# Nanobody variants against a TetR family regulator

The target is a TetR family transcriptional regulator from Bacillales. Its site poses a mixed chemical problem: helices and connecting loops present charged side chains, exposed backbone and small nonpolar patches close together. A binder must cover the nonpolar surface while replacing the hydrogen bonds that polar groups otherwise make with water.

Target sequence: MKKAKNKEIQTIRMMVYFIDATSEIIEQEGMDKITIRKVADLAGFNSATIYNYFEELSHLIFFASMRYVKKYINALPEYLASTEDPLEQYLKIWECFSRFSFSDPHIYYAVFSSNLGYPAEKLLKDYYGMFPTDLVEVPAELREMLLESNVTKRDFIALKPCIEKGYIKSEDASQISEIHFLIWQGMHTMFLNKRCEYTVEEATEITVNHIRATMQKP

Starting nanobody: EVQLVESGGGLVQAGGSLRLSCAASGFTFSISEMGWYRQAPGKQRVVVASIGSNGNIFYSNSVKGRFTISRDNAKNTVYLQMNSLKPEDTAVYYCAKYNDDDDPAYGKPRYYWGQGTQVTVSS

All structures here are computed, so every effect on binding is a prediction rather than a measurement. Numbering is sequential along each chain and follows no antibody scheme. Each round mutates the running best, initially the starting nanobody.

## Round 1: P109D

Aspartate replaces CDR3 residue P109, which rests against target Y51. The mutation is strongly disfavored by the calculation, and no reliable pose emerges. Trading a rigid, nonpolar ring for a charge may cost both packing and loop shape.

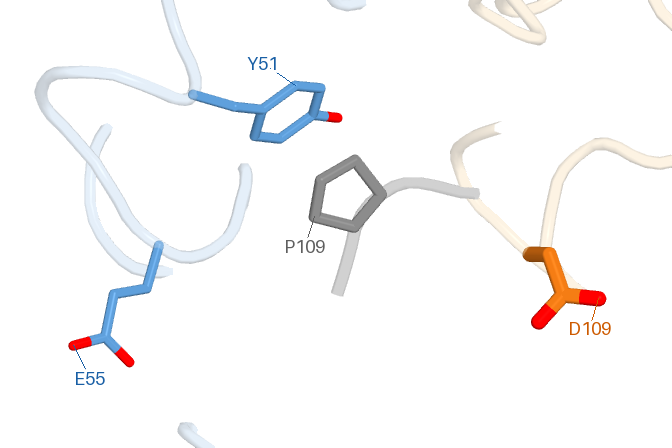
P109D overlaid on the earlier pose, with the old side chain gray, the new one orange, and target Y51 and E55 blue. Here and below, any dashes link polar atoms that lie close in one sampled model; the text goes by what most predictions agree on, which may be fewer bonds.

## Round 2: N56D and A105F

In CDR2, N56 hydrogen-bonds to the backbone of target G44 and, through its own backbone, to target N46. In CDR3, A105 shares a backbone hydrogen bond with target S58. Substituting aspartate and phenylalanine is predicted to be severely damaging. The binder's placement becomes uncertain, and the effects of charge and bulk cannot be separated.

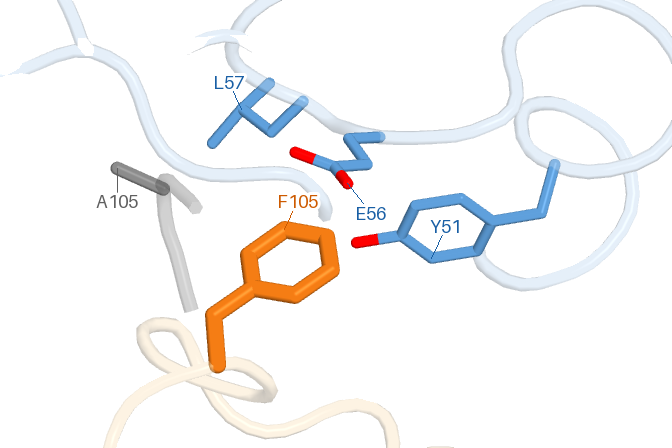
A105F overlaid on the earlier pose, with target Y51, E56 and L57.

## Round 3: E33H

Histidine replaces CDR1 residue E33, which lies against target N46, S47 and A48 and hydrogen-bonds to the backbone of the latter two. The calculation strongly disfavors it. New contacts cannot be assigned, but histidine probably cannot match a carboxylate at accepting bonds from neighboring backbone NH groups.

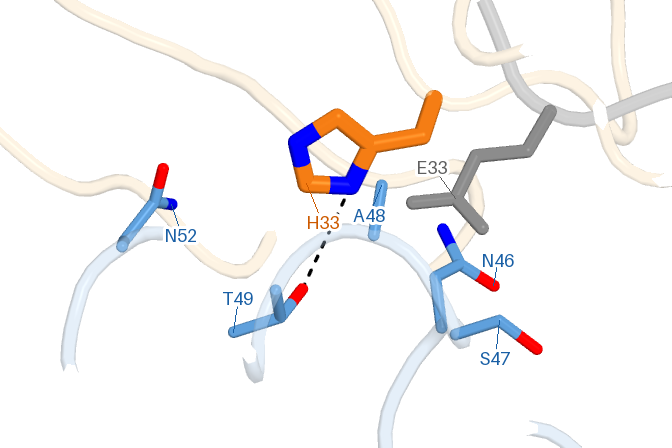
E33H with target N46, S47, A48, T49 and N52.

## Round 4: A105S

Serine adds a hydroxyl to binder A105, the backbone partner of target S58. This mutation is predicted to be highly damaging and leaves no trustworthy pose. Serine could make the same backbone bond, so the contacts do not explain the loss.

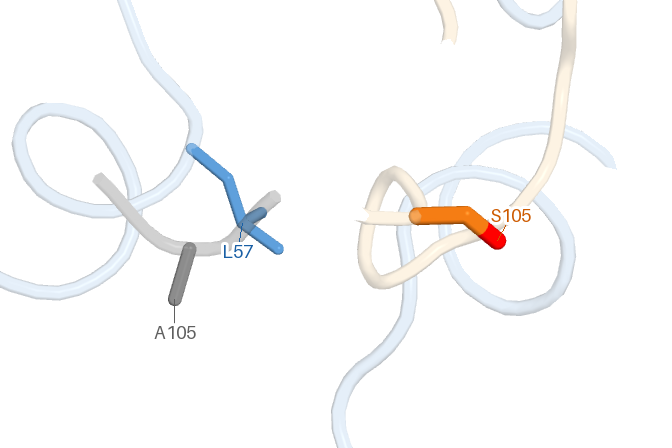
A105S superimposed on the earlier pose beside target L57.

## Round 5: E33Y and Y98V

Tyrosine replaces binder E33 at target N46 through A48, while valine replaces CDR3 residue Y98, which touches target S47, A48 and Y51. The pair is heavily disfavored by the calculation. The geometry is unresolved, and either the missing carboxylate or reduced aromatic packing could be responsible.

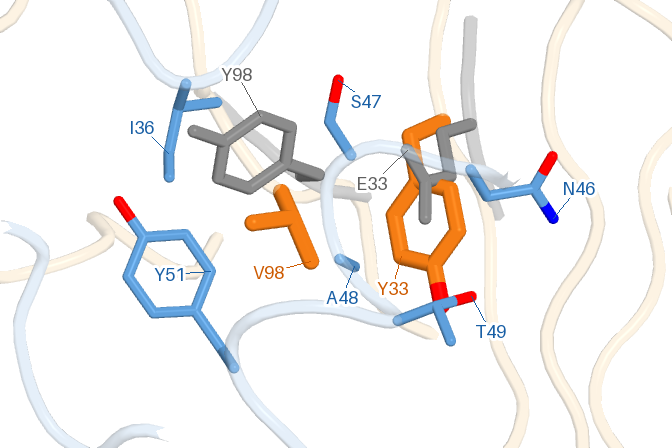
E33Y and Y98V among target I36, N46, S47, A48, T49 and Y51.

## Round 6: E33W and F58L

Binder E33, bonded to the target backbone, becomes tryptophan. CDR2 residue F58, which covers target T49, N52 and Y53, becomes leucine. Together they are predicted to be very damaging, with no dependable pose. Losing glutamate is again a plausible cause, though the smaller leucine may contribute.

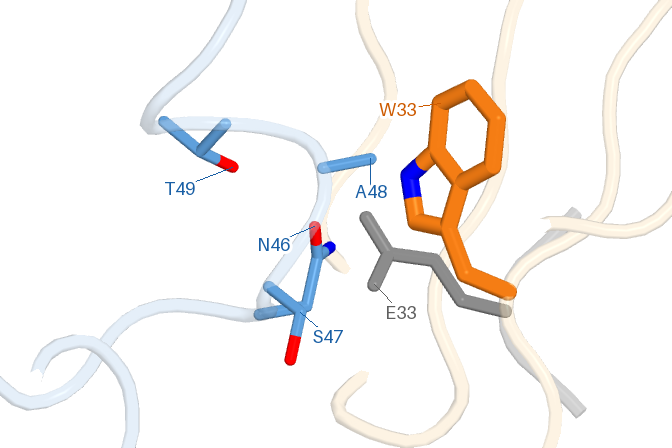
E33W beside target N46, S47, A48 and T49.

## Round 7: D103F

CDR3 residue D103, which sits against target I36, becomes phenylalanine. The calculation strongly disfavors the swap and cannot place the binder confidently. Although isoleucine is a nonpolar neighbor, there may be too little room for a ring.

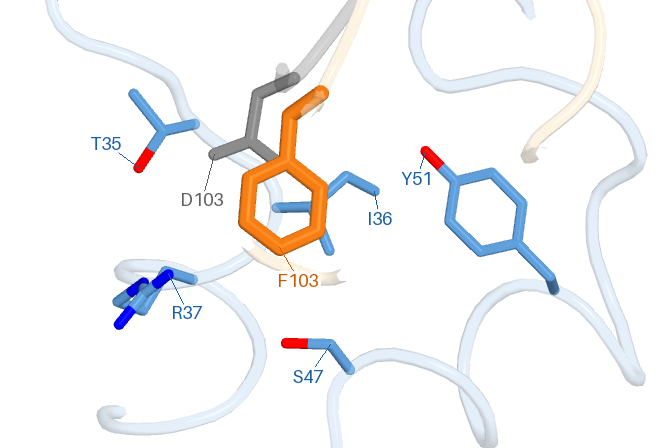
D103F with target T35, I36, R37, S47 and Y51.

## Round 8: D103Y

Tyrosine now takes the place of binder D103 against target I36. It is predicted to be damaging, though less so than phenylalanine. The pose is again uncertain, but both results suggest that a small polar residue better suits this spot near target R37.

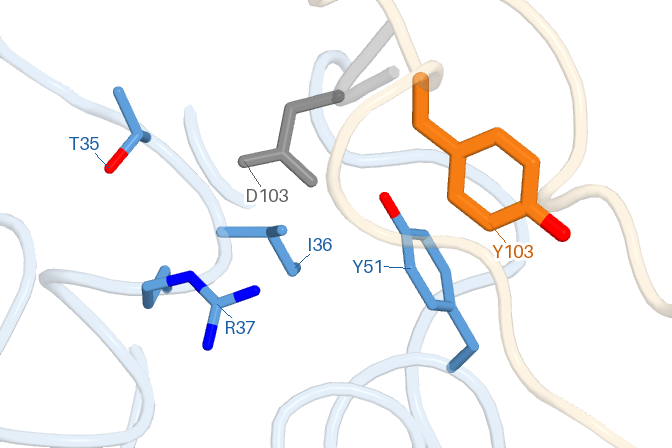
D103Y with target T35, I36, R37 and Y51.

## Round 9: E33Y and D103E

Binder E33, the backbone partner of target S47 and A48, becomes tyrosine, and binder D103, at target I36, lengthens to glutamate. The combination is disfavored by the calculation, and its contacts are unclear. Charge is preserved at position 103, so the cost may come from extra length there or from losing E33.

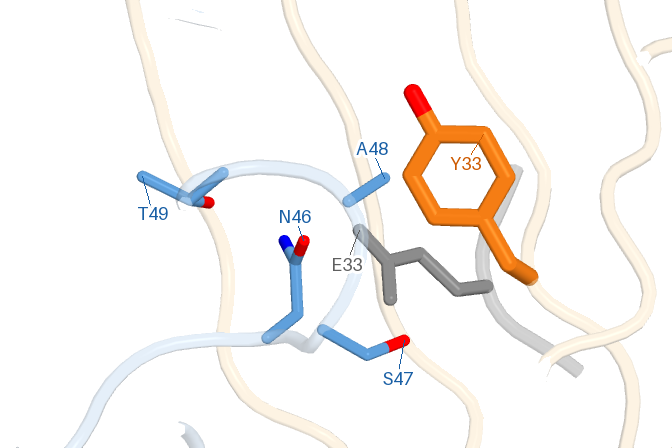
E33Y near target N46, S47, A48 and T49.

## Round 10: A105P

Proline replaces binder A105, whose main chain bonds to that of target S58. The mutation is strongly favored by the calculation, and this variant becomes the running best.

P105 keeps the bond and adds packing against target L57. Elsewhere, the backbones of binder I31 and S50 gain hydrogen bonds to target R37 and N46, respectively, and binder E33 gains one to target S47. Binder E33 and Y111 stop packing against target A48. Proline may help by adding nonpolar contact and holding CDR3 in a suitable shape.

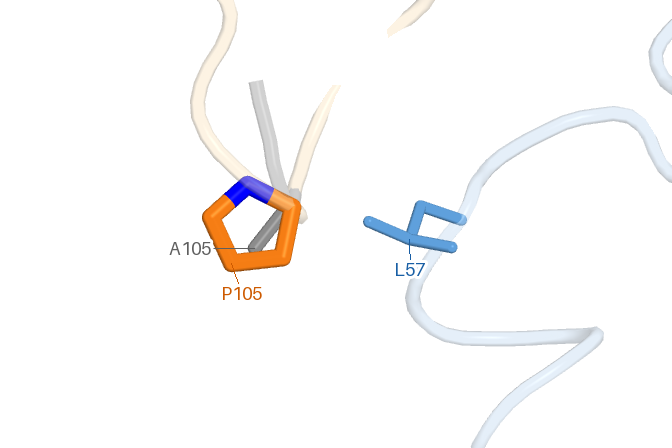
A105P beside target L57.

## Round 11: I51L and D100Y

Leucine replaces CDR2 residue I51, which only grazes target N46, and tyrosine replaces CDR3 residue D100, which forms a salt bridge with target R37. Relative to the A105P design, the pair is predicted to be severely damaging.

L51 remains marginal, while Y100 lies against target R37 and S47. The pose shifts, making some new contacts but breaking hydrogen bonds from binder I31, S50 and N54 to target R37, N46 and D41. The lost salt bridge is a likely cause, though it is not tested alone.

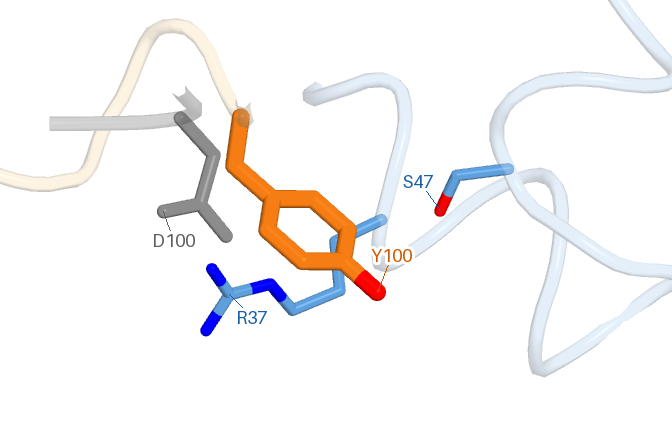
D100Y with target R37 and S47.

## Round 12: G52N and P105T

CDR2 residue G52, scarcely in contact with target N46, becomes asparagine. Binder P105, which touches target L57 and bonds to the S58 backbone, becomes threonine. The pair is predicted to be advantageous, and both mutations enter the running best.

Binder N52 hydrogen-bonds to the backbone of target F45 and rests against N46. Binder T105 keeps the backbone bond and packs against target S58 instead of L57. Hydrogen bonds from binder N56 to target F45 and from binder Y98 to target Y51 disappear. The new asparagine may take over the bonding role of N56, but neither mutation can be credited alone.

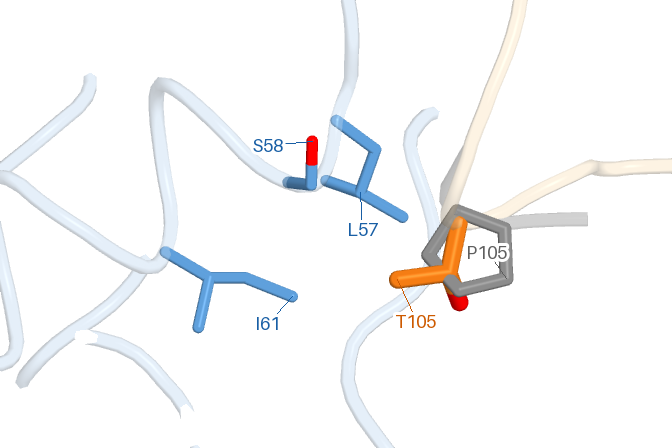
P105T with target L57, S58 and I61.

## Round 13: E33H and P109W

Histidine replaces binder E33, bonded to target S47 and A48, and tryptophan replaces binder P109 at target Y51. Against the updated running best, the calculation strongly disfavors this variant and finds no convincing pose. Round 3 suggests that histidine could suffice for the loss, leaving tryptophan's effect unknown.

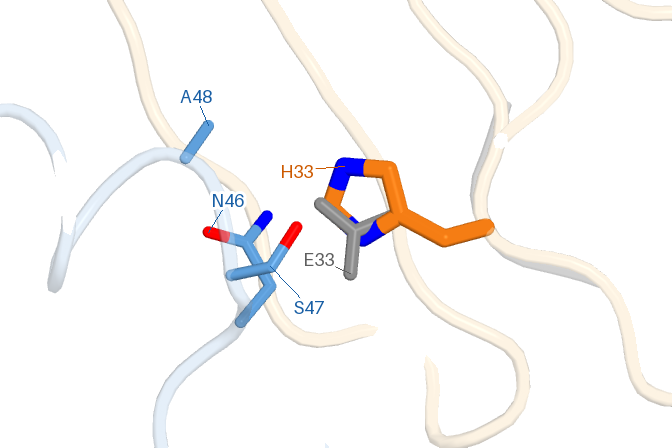
E33H overlaid on the earlier pose, with target N46, S47 and A48.

## Round 14: N54P and N56D

Binder N54 hydrogen-bonds to target D41, while binder N56 touches target F45 and bonds through its backbone to N46. Changing them to proline and aspartate is predicted to be highly damaging. No reliable contacts emerge, but proline removes a hydrogen-bond donor, and aspartate may be repelled by target D41.

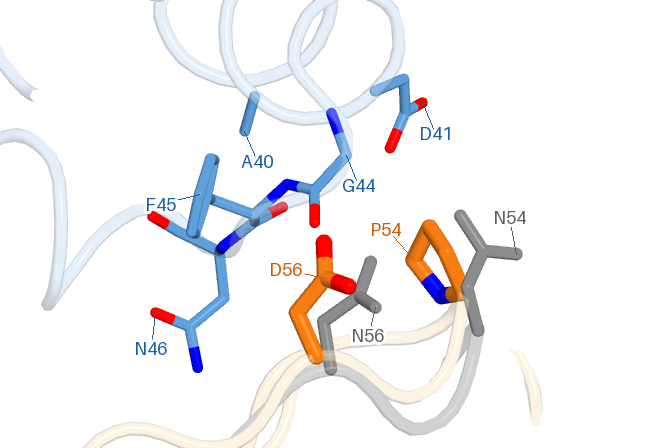
N54P and N56D superimposed on the earlier pose, with target A40, D41, G44, F45 and N46.

## Round 15: S50N

CDR2 residue S50, whose backbone bonds to target N46, becomes asparagine. The change is heavily disfavored by the calculation, and the binder's position is uncertain. A backbone contact does not explain this sensitivity, though the larger side chain may crowd its neighbors.

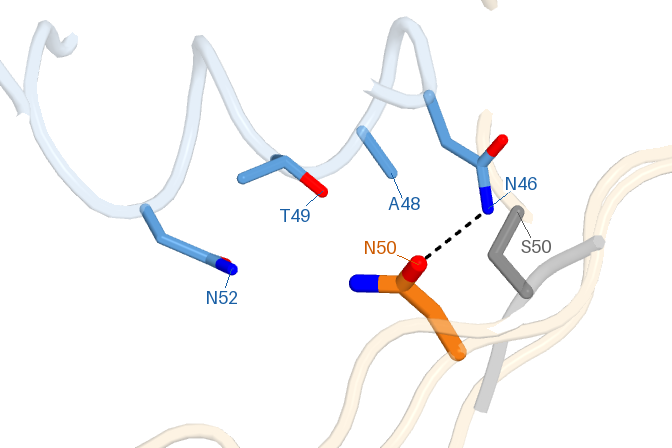
S50N with target N46, A48, T49 and N52.

## Round 16: P109D

Aspartate again replaces binder P109 against target Y51, now with binder N52 and T105 present. It is predicted to be severely damaging and yields no credible pose. Agreement with round 1 suggests that both backgrounds depend on proline's shape or packing.

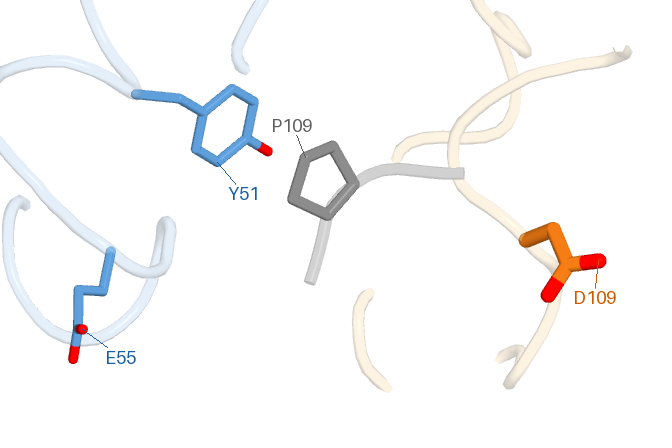
P109D overlaid on the earlier pose near target Y51 and E55.

## Round 17: Y98H

Binder Y98, now lying against target I36 and S47, becomes histidine. The calculation strongly disfavors the mutation. H98 only brushes target S47 and A48, and the pose shifts: binder D103 loses its packing with target I36, and binder T105 loses its contacts with target S58. The larger tyrosine ring probably helps seat the rest of CDR3.

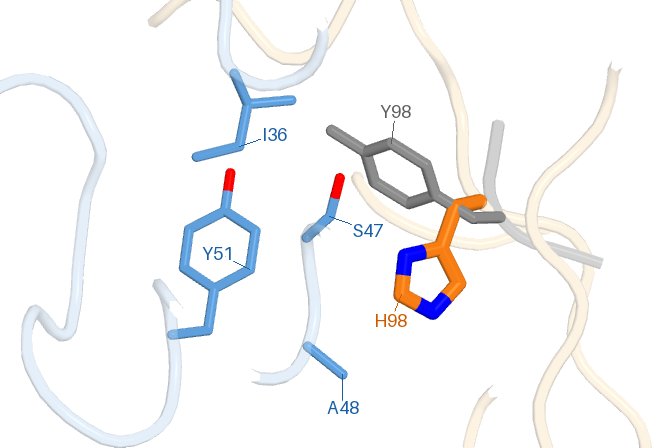
Y98H with target I36, S47, A48 and Y51.

## The design with G52N and A105T

The overall best comes from round 12 and differs from the start by G52N and A105T. It is strongly favored over the start by the calculation, and its interface is predicted with moderate confidence.

Final sequence: EVQLVESGGGLVQAGGSLRLSCAASGFTFSISEMGWYRQAPGKQRVVVASINSNGNIFYSNSVKGRFTISRDNAKNTVYLQMNSLKPEDTAVYYCAKYNDDDDPTYGKPRYYWGQGTQVTVSS

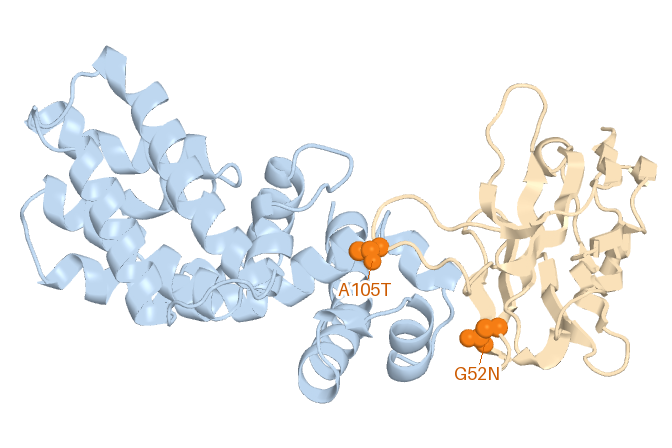
The final complex, with the target pale blue, the binder pale orange, and the G52N and A105T side chains as orange spheres.

## What this target wants from a binder

The predictions favor polar partners for the target's exposed backbone: binder E33 at target S47 and A48, and binder N52, tested only together with T105, at target F45. They also favor keeping a small serine at binder position 50, asparagines at 54 and 56, and an acidic D100 facing target R37, although the last three are changed only in paired mutations.

Rings supply much of the modeled packing, with binder Y98 against target I36 and S47, and binder P109 against target Y51. Binder F58 covers target A48, T49 and N52, and binder Y106 meets target S58, S114 and N115, but neither is tested alone. At binder position 105, the favored designs keep the backbone bond to target S58 with proline, or with threonine alongside G52N.

The predictions argue against aromatic replacements for binder E33 or D103, aspartate at 109, histidine at 98, asparagine at 50 and serine at 105.